Target, a VOC domain-containing protein: MKLQHVTVPIPHDGGDAARAFYGGLLGLEERDVLPALDPSRFIWFRVGGERELHLMLTDEPPPERPHFCLVTETLEEHAALRARLEGSGVATRDGTQLVGRLRFTCRDPFGNLIELAHLLD

Starting binder, a nanobody (VHH): QVQLQESGGGLVQAGGSLRLSCAASGRTDSIKFMGWFRQAPGKEREFVATVDWGGDFTVYADFVKGRFTLSRDNAKNMVYLQMNSLKPEDTAVYYCGAARKYRKIYEEEYYDYWGQGTQVTVSS

Backbone model:
């Protein structure tokens, strides 16, 4: 089996802030929600190939420790992304050093924890 | 369908300040981000700062390091770039840009509308 998507919660009024962060700052491409779903309750982003990040508009708060990881294609992209986040006032935290992986964490505007990594090979 | 007009450029001594203004007119309801790029002679146009039109989410290039502040006045369809502690390497033509989509707002190809530019020259 393969991972096709993950879903994270955002506030009902968080759609524009979410698009500015995930689309504008992280550079993810938004896609249309499938026709059976209410587009006022979901925002979907492509995350490489056929995989997706789903945002669900809900009253449920973001989890404190559960997170997902996004990887960059190049080391230069990883460094540029971190600099861009920090220059925009987004706090970043180094993760535990792992062989073959550079990584840090940040939070989206609503508190969802995100790992951002570059896989060394 | 959107027209952008910059103003406020000029000649200033190193360590000085300038305030750039950009006015948007036309069908401005489609704008998601509005901000500034710059181009020095012989260089590519590089990102400076941008702000989302609906909120206070501002993005700055790393070289800004707190010296520039971007602000907006949505009632007047204006953005302002306050540039302090100017250096000779800040010498460039500054372009106002506006984007209709939330996508890679730090890259010039994702901006749909551009002004004509305003020259900033910082003498040593």

The site comprised two helical stretches of the target, Asp16 to Leu26 and Ala83 to Ser88, and the loop from Gly27 to Glu29. The nanobody met it mainly through CDR2 and CDR3, with further contacts from Phe33 in CDR1 and Asp62 in the framework. Numbering is sequential along each chain. None of these binders was made or assayed; all structures and outcomes were computed.

Tyr106Glu, in CDR3, was computed to be strongly unfavorable relative to the starting design. The tyrosine had rested against target Leu25 and Arg84 and hydrogen-bonded to the arginine. Glutamate could in principle pair with arginine, but the mutant had no reliable binding pose, suggesting that charge was no substitute for the ring.

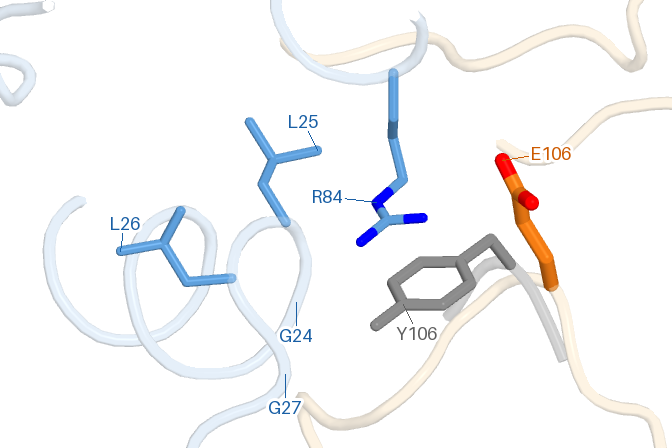
Tyr106Glu near target Leu25 and Arg84, with the old side chain gray, the new one orange and target residues blue. Throughout, dashed lines are the polar contacts of just the one model drawn; the description keeps to bonds found in a majority of the models.

Tyr106Thr was expected to be a much weaker binder. It could not be placed on the target with confidence. Threonine kept a hydroxyl but was probably too short to span target Leu25 and Arg84 as tyrosine had.

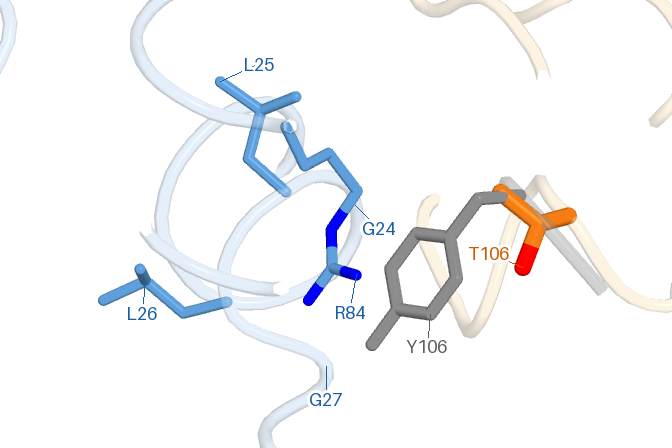
Tyr106Thr beside target Leu25 and Arg84.

Arg103Gly, also in CDR3, was computed to be highly unfavorable. Arginine had hydrogen-bonded to the backbone of target Gly27 and lain against Glu29; without it, no dependable complex emerged. Glycine offers no side chain to cover the target loop and may also have made CDR3 too flexible.

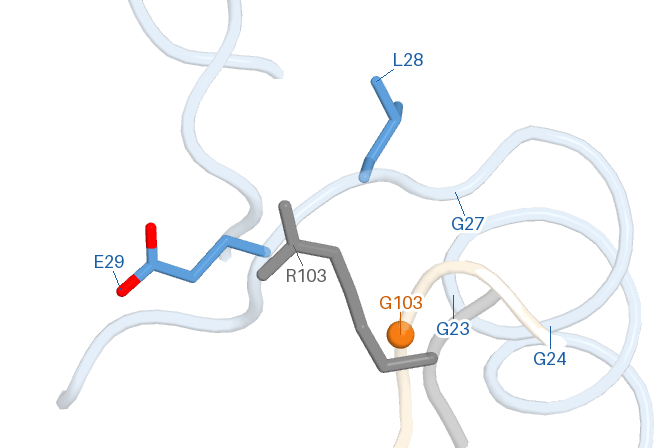
Arg103Gly at target Gly27, Leu28 and Glu29.

Val59Thr + Tyr102Phe + Tyr106Thr was expected to bind far more weakly. Originally, Val59 had touched target Leu25, Tyr102 had covered Arg19 and Ala20, and Tyr106 had bridged Leu25 and Arg84. The mutant's pose was uncertain. Because Tyr106Thr alone had the same effect, the other changes could not be judged.

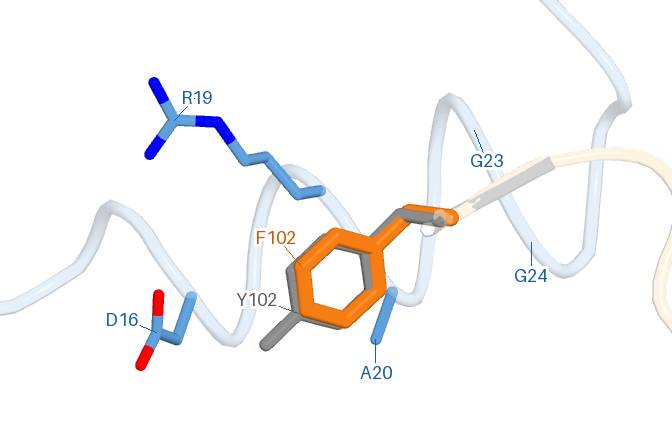
The Tyr102Phe change near target Arg19 and Ala20.

Phe57Leu, in CDR2, was computed to be strongly favorable and became the running best. Phenylalanine had contacted target Ala20, Phe21 and Leu25. Leucine kept Ala20 and Leu25 but gave up Phe21, while binder Val59 gained a contact with target Arg84. The smaller, still nonpolar side chain may have let CDR2 settle more comfortably onto this hydrophobic patch.

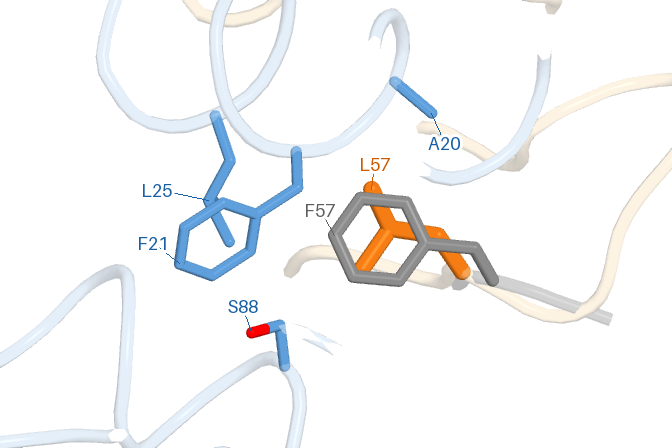
Phe57Leu among target Ala20, Phe21 and Leu25.

Adding Gly54Ser + Asp56Ser + Arg103Tyr gave a mutant expected to be a stronger binder, and all three changes were carried forward. Position 54 made no lasting contact before or after, whereas Ser56 newly touched target Ala17. Tyr103 lost arginine's hydrogen bond but lay across target Gly27, Leu28 and Glu29. Elsewhere, binder Asp52 reached target Ala20, binder Tyr60 formed a backbone hydrogen bond with target Gly87, and binder Val59 left Arg84. The ring's coverage of the loop may have helped, as may removing a negative charge near target Asp16, but no change was isolated.

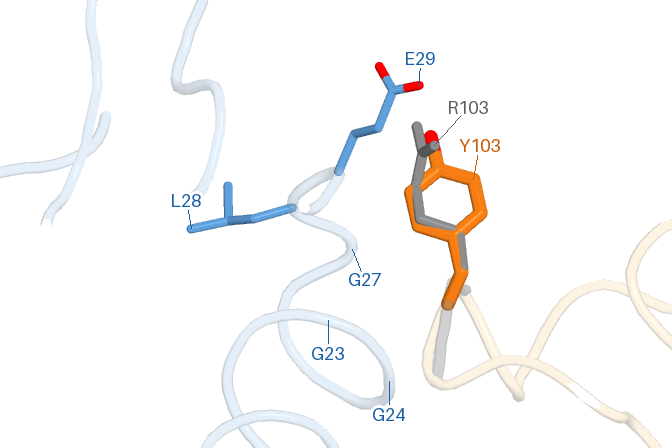
The Arg103Tyr change beside target Gly27, Leu28 and Glu29.

Leu57Tyr + Tyr102Trp + Tyr103Phe was computed to be very unfavorable against the new running best. Trp102 and Phe103 touched the same target residues as their predecessors, while Tyr57 exchanged target Leu25 for Phe21 and Pro109. Backbone hydrogen bonds from binder Tyr60 to target Gly87 and from binder Lys104 to target Gly24 disappeared. Added bulk may have shifted the nanobody, though each change's share was unresolved.

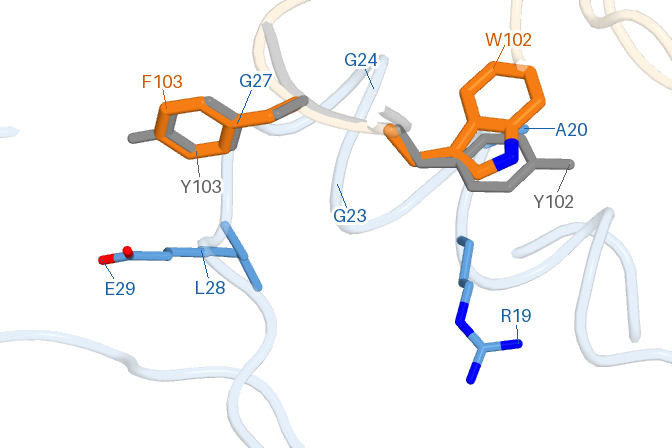
Tyr102Trp and Tyr103Phe with target Arg19, Ala20 and Gly27 to Glu29.

A weaker binder was expected from Lys104Asn. Asparagine preserved the backbone hydrogen bonds to target Gly23 and Gly24 but lost lysine's contact with Gly27, and binder Tyr60 lost its bond to Gly87. Lysine's long aliphatic stem probably supplied packing that the shorter amide could not.

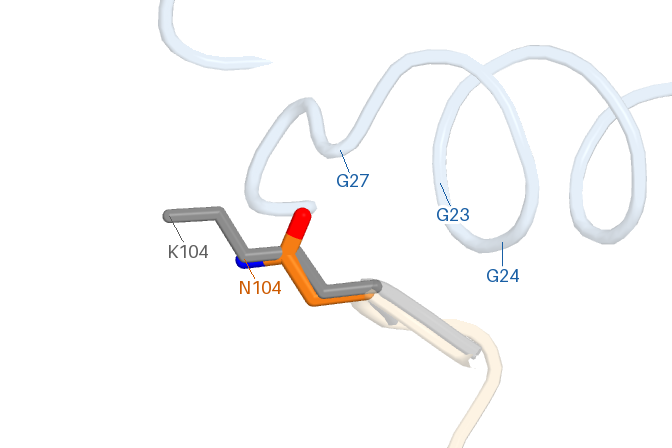
Lys104Asn next to target Gly23, Gly24 and Gly27.

Leu57Lys was computed to be severely unfavorable. Leucine had sat on target Ala20 and Leu25, and with lysine no credible pose was found. The likely cost was burying a charge against these nonpolar residues.

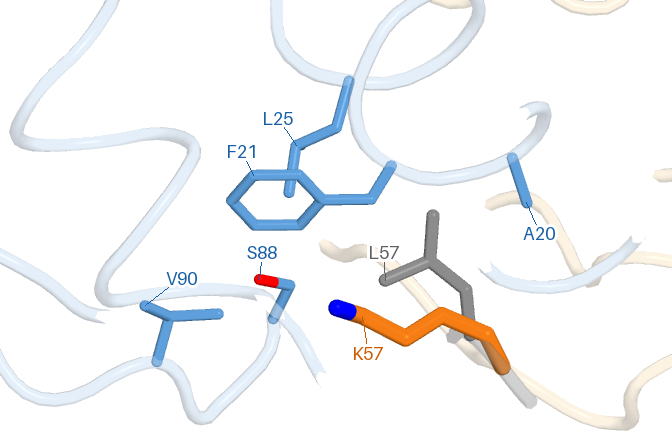
Leu57Lys, overlaid on the earlier design's pose, near target Ala20, Phe21 and Leu25.

Leu57Tyr alone was expected to weaken binding. The ring again contacted target Ala20, Phe21 and Pro109 and missed Leu25. Binder Trp53 picked up target Asp16, but binder Val59 and Tyr60 lost their contacts with Ser88 and Gly87, respectively. Together with Phe57Leu, this suggested that an aromatic ring fitted here less well than leucine.

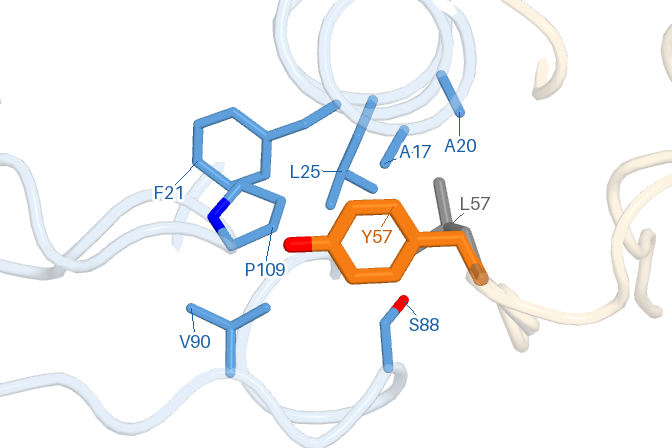
Leu57Tyr with target Ala20, Phe21, Leu25 and Pro109.

With Tyr103Asn, the nanobody was expected to be a much weaker binder. Asparagine only grazed target Gly23 and Gly24, abandoning the loop that tyrosine had covered. Backbone bonds from binder Lys104 to target Gly23 and from binder Tyr60 to target Gly87 were lost, and binder Val59 moved from Ser88 to Arg84. As with glycine, the residue appeared too small to hold the loop.

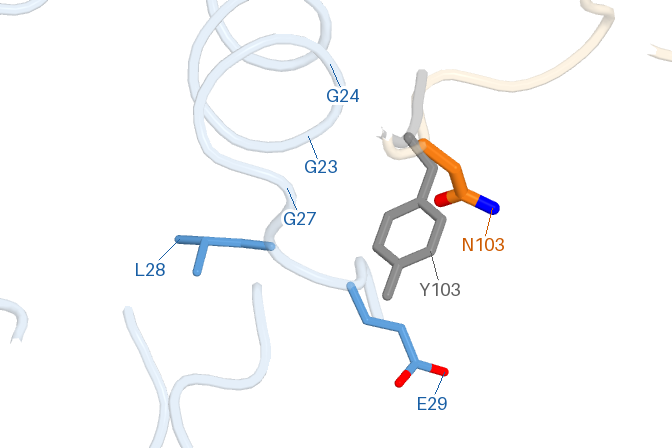
Tyr103Asn near target Gly23, Gly24 and Gly27 to Glu29.

Asp52Ser + Tyr103Lys + Ile105Pro was computed to be unfavorable. Ser52 retained only a faint contact with target Ala20, and Lys103 merely brushed the helix end and loop. Pro105 still touched target Gly24 but lost isoleucine's backbone hydrogen bond to it, consistent with proline's lack of an amide hydrogen. Binder Tyr102 gained a hydrogen bond to target Asp16, and binder Tyr106 gained packing and a hydrogen bond at Leu25, but contacts with target Ala83, Gly87 and Ser88 vanished. No single change could be blamed.

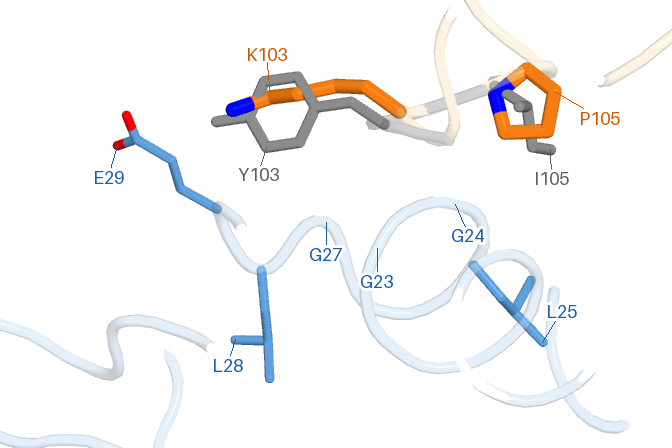
Tyr103Lys and Ile105Pro beside target Gly24 and Gly27 to Glu29.

Ile105Ala was computed to be favorable and joined the running best. Like isoleucine, alanine sat against target Gly24 and bonded to its backbone. Binder Val59 moved from target Ser88 to Arg84 and binder Tyr106 regained Leu25, although the backbone bonds from Tyr60 to target Gly87 and from Lys104 to target Gly24 were lost. The smaller side chain may have eased its neighbors' packing, but these mixed shifts did not clearly explain the gain.

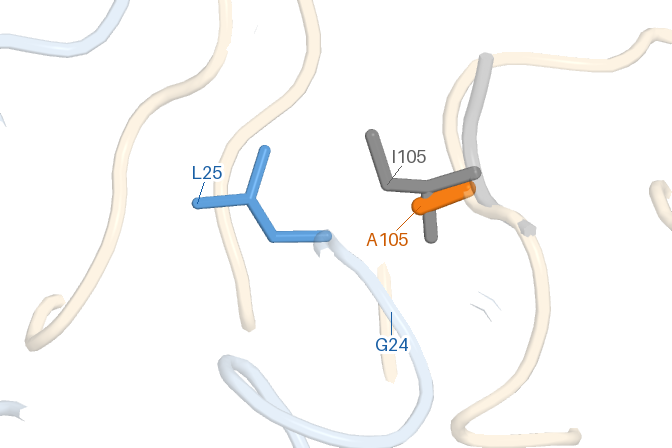
Ile105Ala at target Gly24 and Leu25.

Tyr103Leu was computed to be about neutral, and the running best kept tyrosine. Leucine held target Gly27 and Glu29 while losing Leu28. A sizeable aliphatic side chain apparently covered enough of the loop, so a ring did not seem essential.

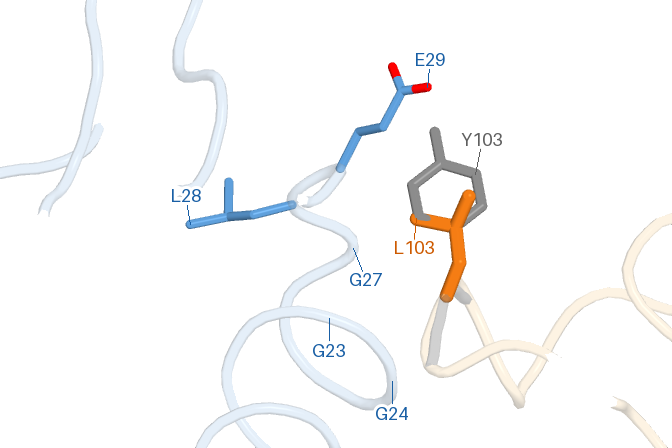
Tyr103Leu alongside target Gly27, Leu28 and Glu29.

Ser56Phe + Tyr103Trp + Tyr106Thr was expected to be a far weaker binder. Phe56 leaned on target Ala17, which serine had only skimmed in the running best. Trp103 lost target Leu28 but kept Gly27 and Glu29, adding a hydrogen bond to the Gly27 backbone. Thr106 still touched target Arg84 but lost both the hydrogen bond and the Leu25 contact, and binder Val59 left Arg84. Its earlier result made Tyr106Thr the likeliest cause, although the other changes were not separated from it.

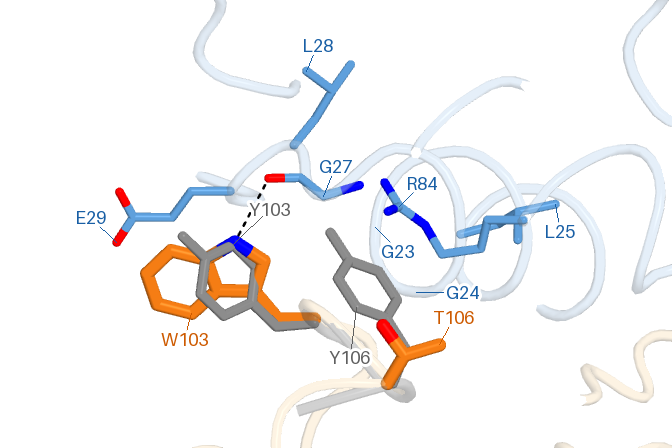
Tyr103Trp and Tyr106Thr with target Leu25, Gly27 to Glu29 and Arg84.

The best design overall carried Gly54Ser + Asp56Ser + Phe57Leu + Arg103Tyr + Ile105Ala. It was expected to be a much stronger binder than the starting nanobody, and its interface was predicted with confidence.

Final sequence: QVQLQESGGGLVQAGGSLRLSCAASGRTDSIKFMGWFRQAPGKEREFVATVDWSGSLTVYADFVKGRFTLSRDNAKNMVYLQMNSLKPEDTAVYYCGAARKYYKAYEEEYYDYWGQGTQVTVSS

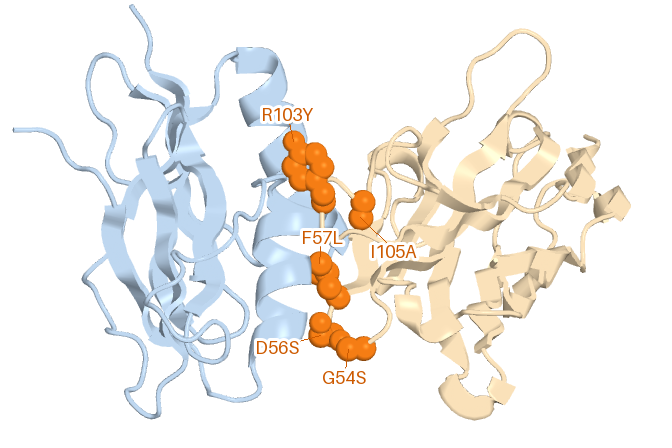
The final complex, with the target pale blue, the binder pale orange and side chains that differ from the start as orange spheres.

For this target, the predictions favored a binder that covered Ala20 and Leu25 with largely nonpolar side chains and met Gly23 and Gly24 through backbone hydrogen bonds. On the binder, they favored tyrosine at 106, bridging target Leu25 and Arg84; leucine at 57, on Ala20 and Leu25; and a broad packing surface at 103, tyrosine or leucine, over the target loop. At the backbone-bonded positions, lysine was preferred to asparagine at 104 and alanine to isoleucine at 105. Binder Phe33, Asp52 and Tyr102 added contacts around target Ala20, while binder Val59 and Asp62 reached the second helix. The predictions argued against glutamate or threonine at 106, lysine or an aromatic ring at 57, glycine or asparagine at 103 and, less certainly, proline at 105.